Biochemist: The target is RNase H1 from Hacavirus, possibly a single domain of it.

Target sequence: MTYLVLKTDASVRYGEIIGLGYALERVNEDGTQEEVLFKECEETTLNDTSDEQRVINEAEYLAIVYGVRRTLDEIRDDESLEIRCDNNEVVRAVQGQRTVGTFEAQSVHQLLSDVDWRIERMSRRFNSVADSLSKQASRDKVR

Starting minibinder: DLERVEIRIGRTENVIKALIESIEKMIKDPEGYSDSEFQNAVNILKEEIEKLISLLKEEKRLQ

Predicted structure:
Amino acid sequence: MTYLVLKTDASVRYGEIIGLGYALERVNEDGTQEEVLFKECEETTLNDTSDEQRVINEAEYLAIVYGVRRTLDEIRDDESLEIRCDNNEVVRAVQGQRTVGTFEAQSVHQLLSDVDWRIERMSRRFNSVADSLSKQASRDKVR
Amino acid sequence: DLERVEIRIGRTENVIKALIESIEKMIKDPEGYSDSEFQNAVNILKEEIEKLISLLKEEKRLQ
């Protein structure tokens, strides 16, 4: 039996350029990695850039939504999903304990309605792959 | 294979349905959502529709 681990992060450059990073791995019950399914990044922009913390949180929500959409391409019927993100406010909001970025948090629940899933906070030190992917996506736009 | 493509079609259809429901909520309560949230939902819906079209073409090719 295996489960999936989705790691996400986001970066914001110049207040408006958003890099989304998301990586998925299949993990054996004993915690060993069975397979890396994807490491992807995506670039986008936000229209409402008046509050830096809100922009950062919105970007992190989007990284989770995009990662979840890609996870649905790979997940098996008998697998559960663990989402890992280093932003406590985002984790709590997606868990249903706070309302931040209401569309995106609602979308995660709707997208995963048939999936056994949870979200946990992960230290930034352990989220280096997703962080690097998000920074790669945002840097390509600086030109 | 054909079975895998059909599973992905079903999941993509469910994602599209969920996004339409979210957009309907935004239309009914426009002050409760930002322009960015609406744009994100529409952009993602477009991407999922394009994915569905691609999957339907692949299903036909495998039949």
């Amino acid at each position: 039996m295996t489960y999936l681990v989705l790691k996400t992060d986001a970066s914001v450059r110049y207040g408006e350029i958003i890099g989304l990073g998301y990586a998925l791995e299949r993990v054996n019950e004993d915690g060993t990695q069975e397979e890396v399914l994807f490491k992807e990044c995506e670039e986008t922009t936000l229209n409402d850039t008046s509050d830096e913390q809100r922009v950062i949180n919105e970007a992190e929500y989007l990284a989770i939504v995009y990662g979840v959409r890609r996870t649905l391409d790979e997940i098996r019927d008998d697998e559960s999903l663990e989402i890992r993100c280093d932003n406590n406010e985002v984790v709590r909001a997606v868990q249903g304990q706070r309302t931040v970025g209401t569309f995106e948090a609602q979308s995660v629940h709707q997208l995963l309605s048939d999936v056994d899933w949870r979200i946990e906070r992960m230290s930034r030190r352990f989220n280096s792959v997703a962080d690097s992917l998000s920074k790669q996506a945002s840097r390509d736009k600086v030109r | 294979d054909l079975e895998r493509v059909e599973i992905r079609i079903g999941r993509t259809e469910n994602v599209i349905k969920a996004l339409i429901e979210s957009i309907e909520k935004m239309i009914k309560d426009p002050e409760g959502y930002s322009d960015s949230e609406f744009q994100n939902a529409v952009n993602i819906l477009k991407e999922e529709i394009e994915k569905l079209i691609s999957l339907l073409k692949e299903e036909k090719r495998l039949q």

All structures and changes in binding discussed here come from computation, not from experiment.

What happens in round 1, with M26→W/E48→K in the binder?

Structural biologist: Predicted affinity falls sharply. Binder M26, on helix 1, rests against target F103, while E48, on helix 2, forms a salt bridge with target R69. The variant cannot be placed reliably. Lysine probably repels the arginine, and tryptophan may be too bulky.

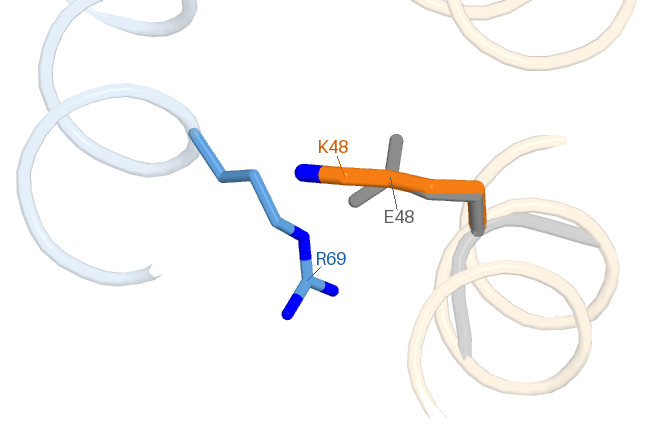
E48→K near target R69, overlaid on the parent's pose, with the old side chain gray, the new one orange and the target blue. Here and below, any dashes link polar atoms that lie close in one sampled model; the discussion ignores those that don't recur across predictions.

Biochemist: Round 2 tries I44→E/E47→Y. How does that fare?

Structural biologist: It is predicted to be very damaging. On helix 2, I44 lies against target Y66 and R69, and E47 pairs with that same arginine. No dependable complex emerges. I suspect that burying a charge in place of isoleucine is costly, and tyrosine cannot supply the salt bridge.

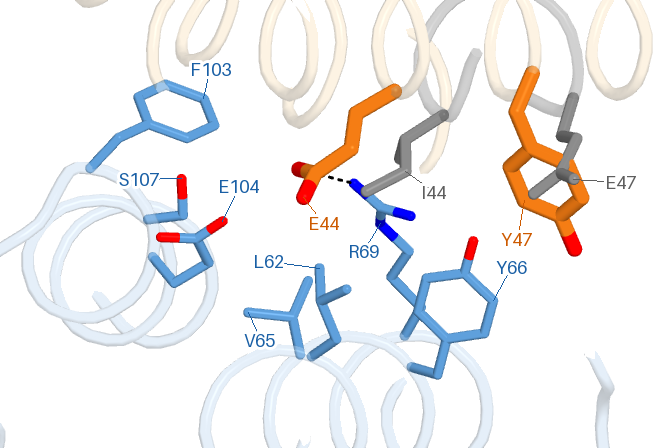
I44→E/E47→Y among target residues including V65, Y66, R69 and F103.

Biochemist: And M26→Y/A41→L in round 3?

Structural biologist: That pair is predicted to weaken binding. Binder M26 and A41 touch target F103 from helix 1 and helix 2, respectively. Enlarging both may leave too little room for the ring, though the variant's position is too uncertain to show it.

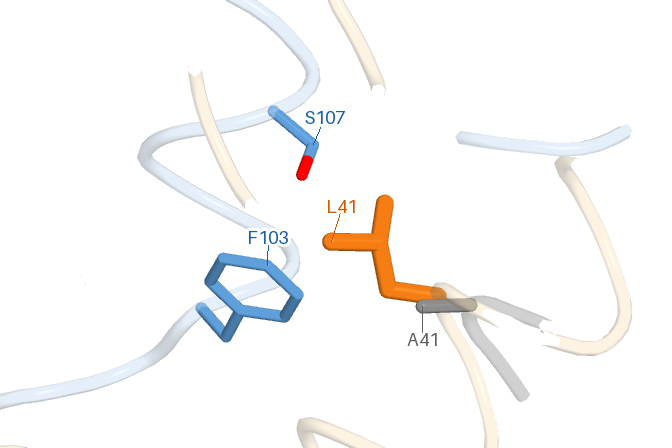
A41→L beside target F103 and S107.

Biochemist: What about round 4, Q39→Y/K51→N?

Structural biologist: Predicted affinity drops a long way. On helix 2, Q39 hydrogen-bonds to target N47 and K51 makes a salt bridge with target D73. There is no trustworthy model of the new contacts, but asparagine lacks lysine's charge and reach, which could account for part of the loss.

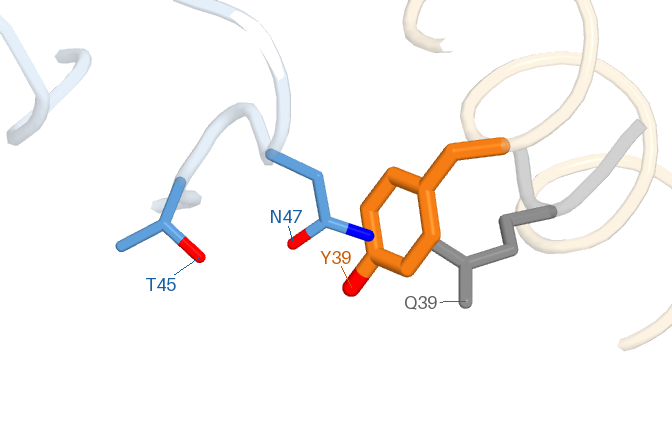
Q39→Y with target T45 and N47.

Biochemist: Round 5 brings A18→L/E37→L. What is the result?

Structural biologist: Binding is predicted to weaken greatly. A18, on helix 1, only grazes target Q110. E37, on helix 2, hydrogen-bonds to the backbone of target T102 and F103. Leucine's side chain cannot make those bonds, and at binder position 18 it may cause crowding. Both are inferences, since the variant finds no convincing fit.

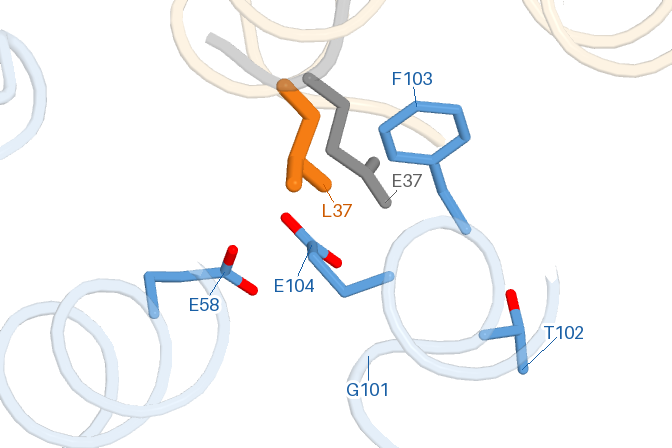
E37→L near target T102, F103 and E104.

Biochemist: How does L19→I/Q39→H do in round 6?

Structural biologist: It is predicted to be advantageous, and becomes the parent sequence for the next swaps. Binder H39 retains the hydrogen bond to target N47 and also packs against it, as a flat polar ring can. On helix 1, I19 loses leucine's contact with target F103, and R11 stops leaning on target I75. Histidine looks the likelier contributor, but the swaps are not separated.

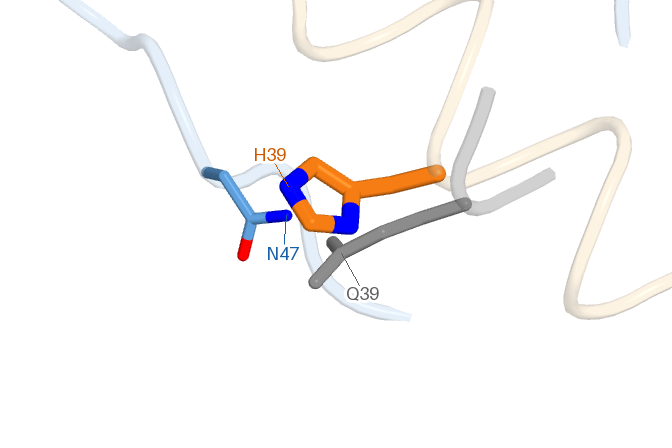
Q39→H next to target N47.

Biochemist: Round 7 is V15→T/S22→V. What follows?

Structural biologist: Predicted affinity rises, and both helix 1 swaps are kept. Binder T15 touches target L111, as valine does. V22 preserves serine's contact with target F103 and also reaches target Q106 and Q110, so a small nonpolar group may fill this space better. Binder A18 now meets target L111 too, and binder N40 meets target F103.

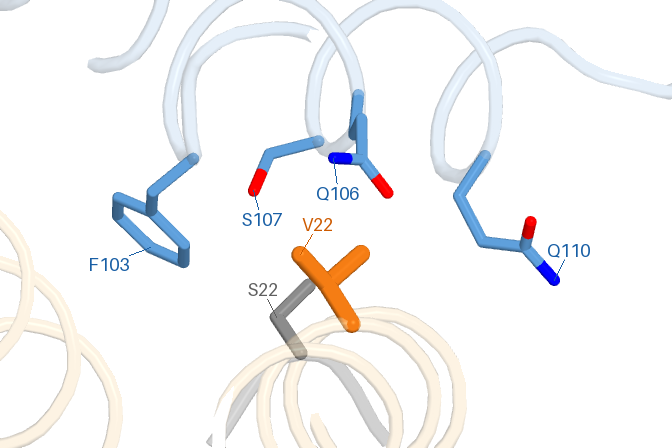
S22→V with target F103, Q106, S107 and Q110.

Biochemist: What does R11→E/E48→W do in round 8?

Structural biologist: It is predicted to be severely damaging. In the parent sequence, R11 on helix 1 hydrogen-bonds to the backbone of target L72, D73 and I75, while E48 pairs with target R69. The variant docks differently, with E11 at target Y3 and S80, and W48 against target E82, E120 and M122. Removing both polar anchors plausibly undermines the original arrangement.

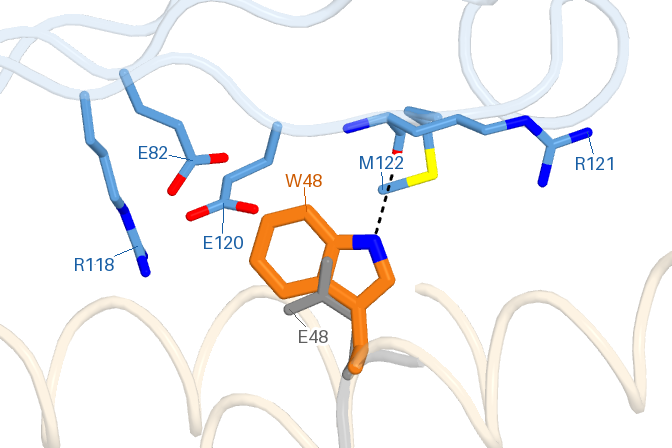
E48→W near target E82, E120, R121 and M122, with the parent overlaid on the variant's pose.

Biochemist: And round 9, A18→E/E48→V?

Structural biologist: There is a large fall in predicted affinity. Binder A18 sits against target Q110 and L111, where glutamate would bring bulk and charge to a partly nonpolar surface. Valine at 48 cannot form the salt bridge to target R69. Either could explain why no clear binding mode appears.

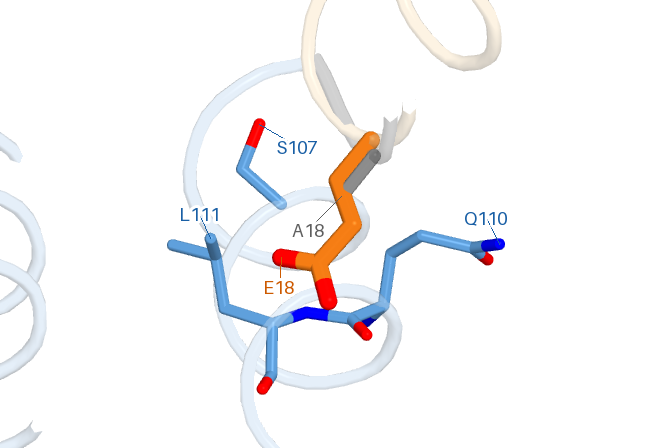
A18→E beside target S107, Q110 and L111, overlaid on the parent's pose.

Biochemist: Round 10 combines R11→K/V42→A/N43→T. How does it come out?

Structural biologist: The trio is predicted to strengthen binding and joins the parent sequence. Binder K11 stays positive but, of arginine's backbone hydrogen bonds, retains only that to target L72. On helix 2, position 42 has no consistent target contact either way, and T43 merely brushes target Y66, to which N43 hydrogen-bonds. These contacts do not explain the gain.

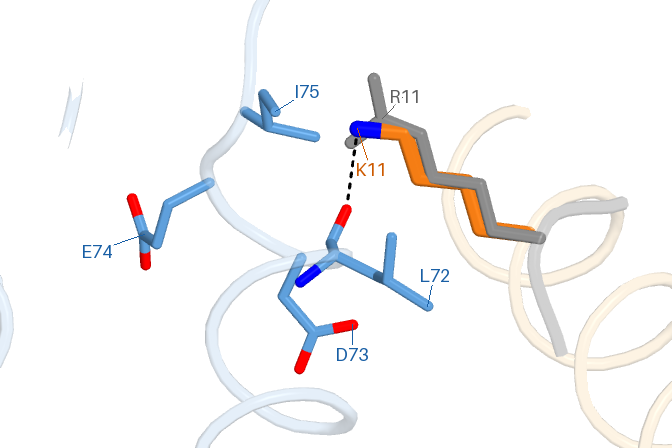
R11→K with target L72, D73, E74 and I75.

Biochemist: What about I19→V/E37→D/E47→I in round 11?

Structural biologist: Predicted affinity falls steeply. By now binder I19 contacts target F103 and L111, and valine reaches neither. Binder D37 loses the backbone hydrogen bond to target F103 and lies near the target's negative E58 as well as E104. I47 still touches target Y66, but gives up the hydrogen bond to it and the salt bridge to target R69. Both reach and charge seem to matter.

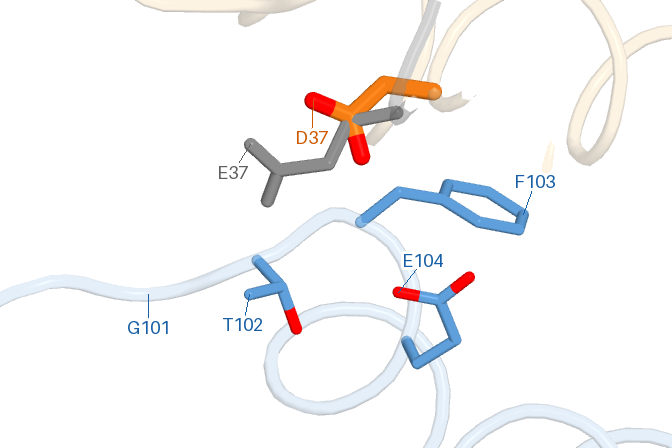
E37→D alongside target G101, T102, F103 and E104.

Biochemist: Round 12 has a single swap, T15→A. What happens?

Structural biologist: It is predicted to be advantageous, so it is carried forward. Binder T15 rests on target L111, whereas alanine hardly reaches it. On helix 2, S36 gains a hydrogen bond to the backbone of target D48. Here the credit belongs to one swap. Perhaps the smaller side chain lets the binder settle better, and alanine also favors a helix more than threonine does.

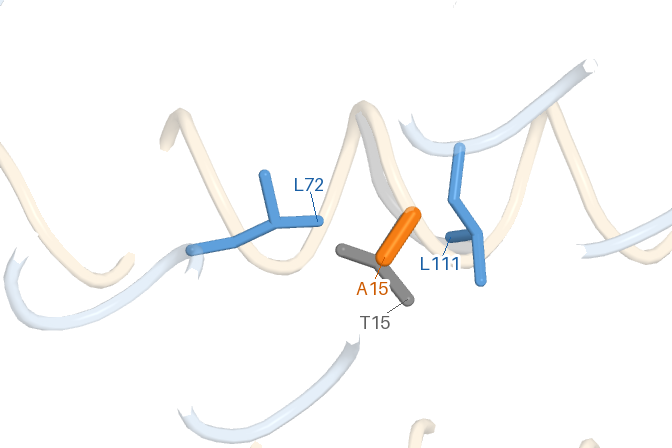
T15→A near target L72 and L111.

Biochemist: How about K25→I/I44→L in round 13?

Structural biologist: This is predicted to weaken binding considerably. On helix 1, I25 loses lysine's faint contact with target Q106. Binder L44 keeps target R69 and F103 but trades Y66 for V65. Binder Y33 gains packing against target Q106, yet binder I19, S36 and E37 lose contacts with target F103, D48 and T102, respectively. Altered branching at 44 may shift the whole fit, though the other swap could contribute.

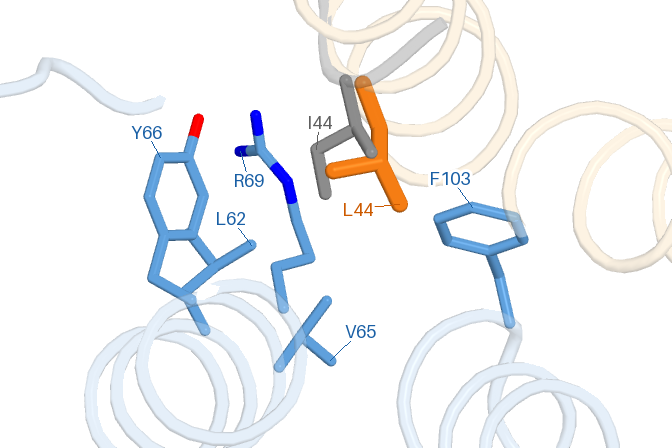
I44→L among target L62, V65, Y66, R69 and F103.

Biochemist: Round 14 tries R8→A/A41→K. What is the prediction?

Structural biologist: The pair is predicted to be highly damaging. R8, on helix 1, only skims target D73 at this stage, so I suspect position 41 more. Lysine there would force a long, charged chain into alanine's place against target F103. No reliable structure is available to confirm that.

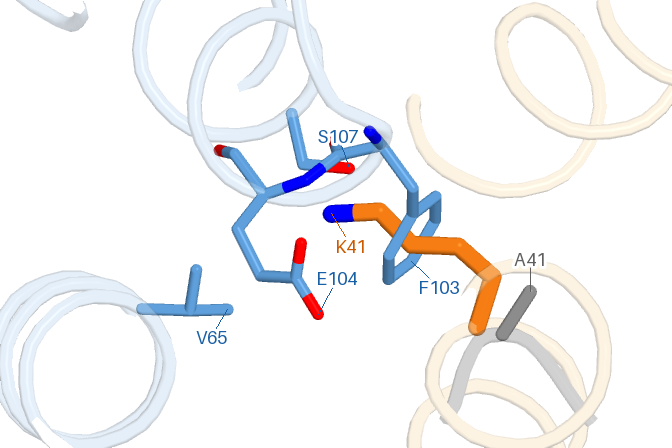
A41→K near target V65, F103, E104 and S107, overlaid on the parent's pose.

Biochemist: And D35→N/N40→A in round 15?

Structural biologist: It is predicted to be tolerated, with about the same binding, and the parent sequence stays. Both swaps are on helix 2. N35 loses a marginal contact with target N47. A40 still touches target F103, but gives up hydrogen bonds to target E58 and E104 and packing against target L62. Those bonds may do little more than repay the cost of removing water from the polar groups.

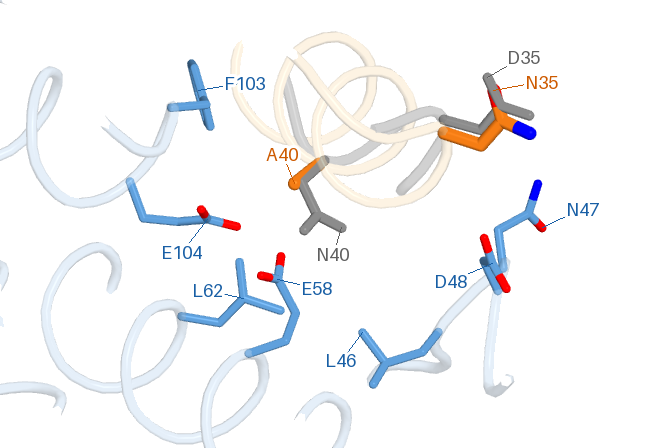
D35→N/N40→A with target residues including N47, E58, L62, F103 and E104.

Biochemist: What comes of Y33→Q/D35→V/E47→W in round 16?

Structural biologist: Predicted affinity falls heavily. Y33, in the binder's loop, hydrogen-bonds to target Q106, and E47 engages both Y66 and R69 on the target. Tryptophan cannot reproduce glutamate's charge pairing, and valine suits a helix poorly. With the variant's placement unresolved, I cannot divide the blame.

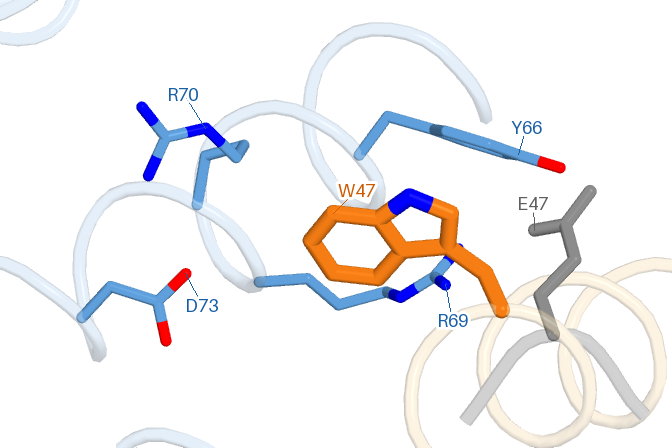
E47→W beside target Y66, R69, R70 and D73, overlaid on the parent's pose.

Biochemist: Round 17 is A18→T/A41→R. How does it compare?

Structural biologist: Binding is predicted to be far weaker. The binder's alanines lie directly against the target, A18 on Q110 and L111, and A41 on F103. The variant has no well-defined docking position, consistent with spaces that accommodate a methyl group and little more.

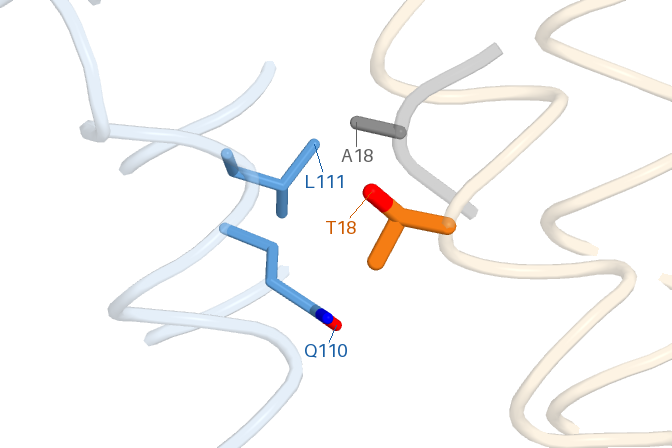
A18→T next to target Q110 and L111.

Biochemist: What about round 18, A18→E/I19→K/S36→T?

Structural biologist: That combination is predicted to be very damaging. It introduces charges where binder A18 and I19 cover target Q110, L111 and F103, a probable mismatch with that largely nonpolar patch. Threonine keeps a hydroxyl at 36, but the complex is too uncertain to say whether the bond to target D48 survives.

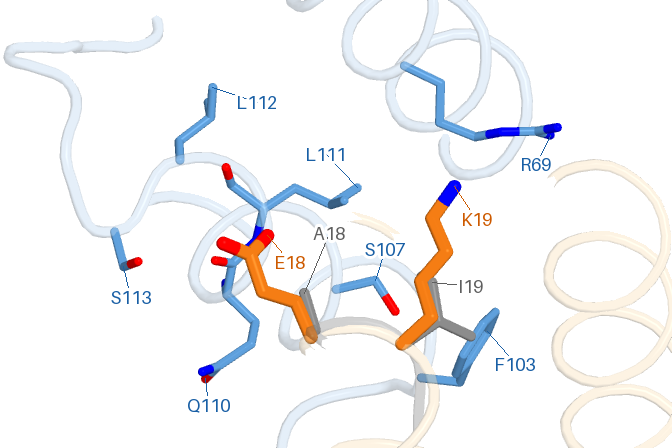
A18→E/I19→K near target F103, S107, Q110 and L111, overlaid on the parent's pose.

Biochemist: And A15→Y/M26→R/A41→L in round 19?

Structural biologist: Predicted affinity falls by a wide margin. Binder Y15 hydrogen-bonds to target S107 and packs against it and target L111, while L41 still touches target F103. However, binder R26 and V22 are no longer in contact with that ring, A18 leaves target L111, and Y33 loses its bond to target Q106. The larger side chains may hold the binder away from the surface.

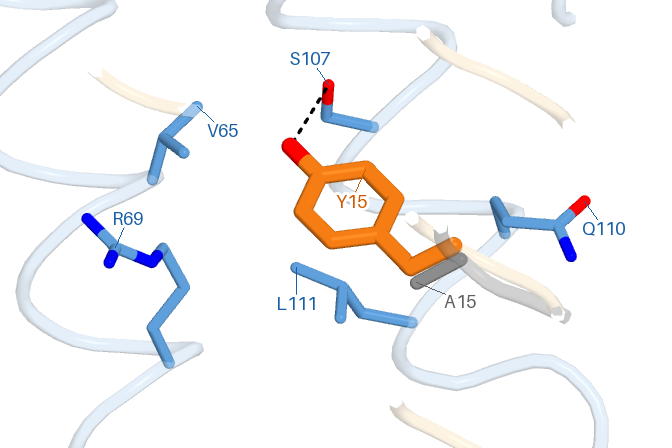
A15→Y near target S107, Q110 and L111, with the parent overlaid on the variant's pose.

Biochemist: Which design is best overall?

Structural biologist: The one from round 12, which has a confidently modelled interface and is predicted to bind far better than the start. It carries R11→K/V15→A/L19→I/S22→V/Q39→H/V42→A/N43→T.

Final sequence: DLERVEIRIGKTENAIKAIIEVIEKMIKDPEGYSDSEFHNAATILKEEIEKLISLLKEEKRLQ

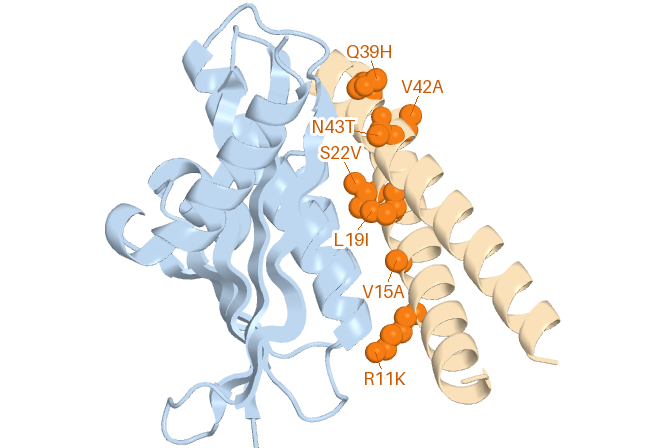
The whole final complex, with the target pale blue, the binder pale orange and side chains that differ from the start as orange spheres.

Biochemist: So what does this target want from a binder?

Structural biologist: The predictions favor a close nonpolar fit around target F103, supplied by binder I19, V22, M26, A41 and I44. They also favor alanine at binder positions 15 and 18, facing target L111.

Around that core, they favor polar side chains with the reach to meet their partners. Binder E47 and E48 pair with target R69, and binder K51 with target D73. Binder E37 bonds to the target backbone at F103, and binder K11 to the backbone at L72 and I75. Binder Y33, S36 and H39 add contacts with target Q106, D48 and N47, respectively, while the hydrogen bonds of binder N40 appear dispensable.

The predictions argue against bulk or charge at binder positions 18 and 41, replacing the glutamates at 37, 47 and 48, and disturbing M26 or I44. Apart from T15→A, every swap comes in a combination, so these preferences are patterns across rounds rather than isolated effects.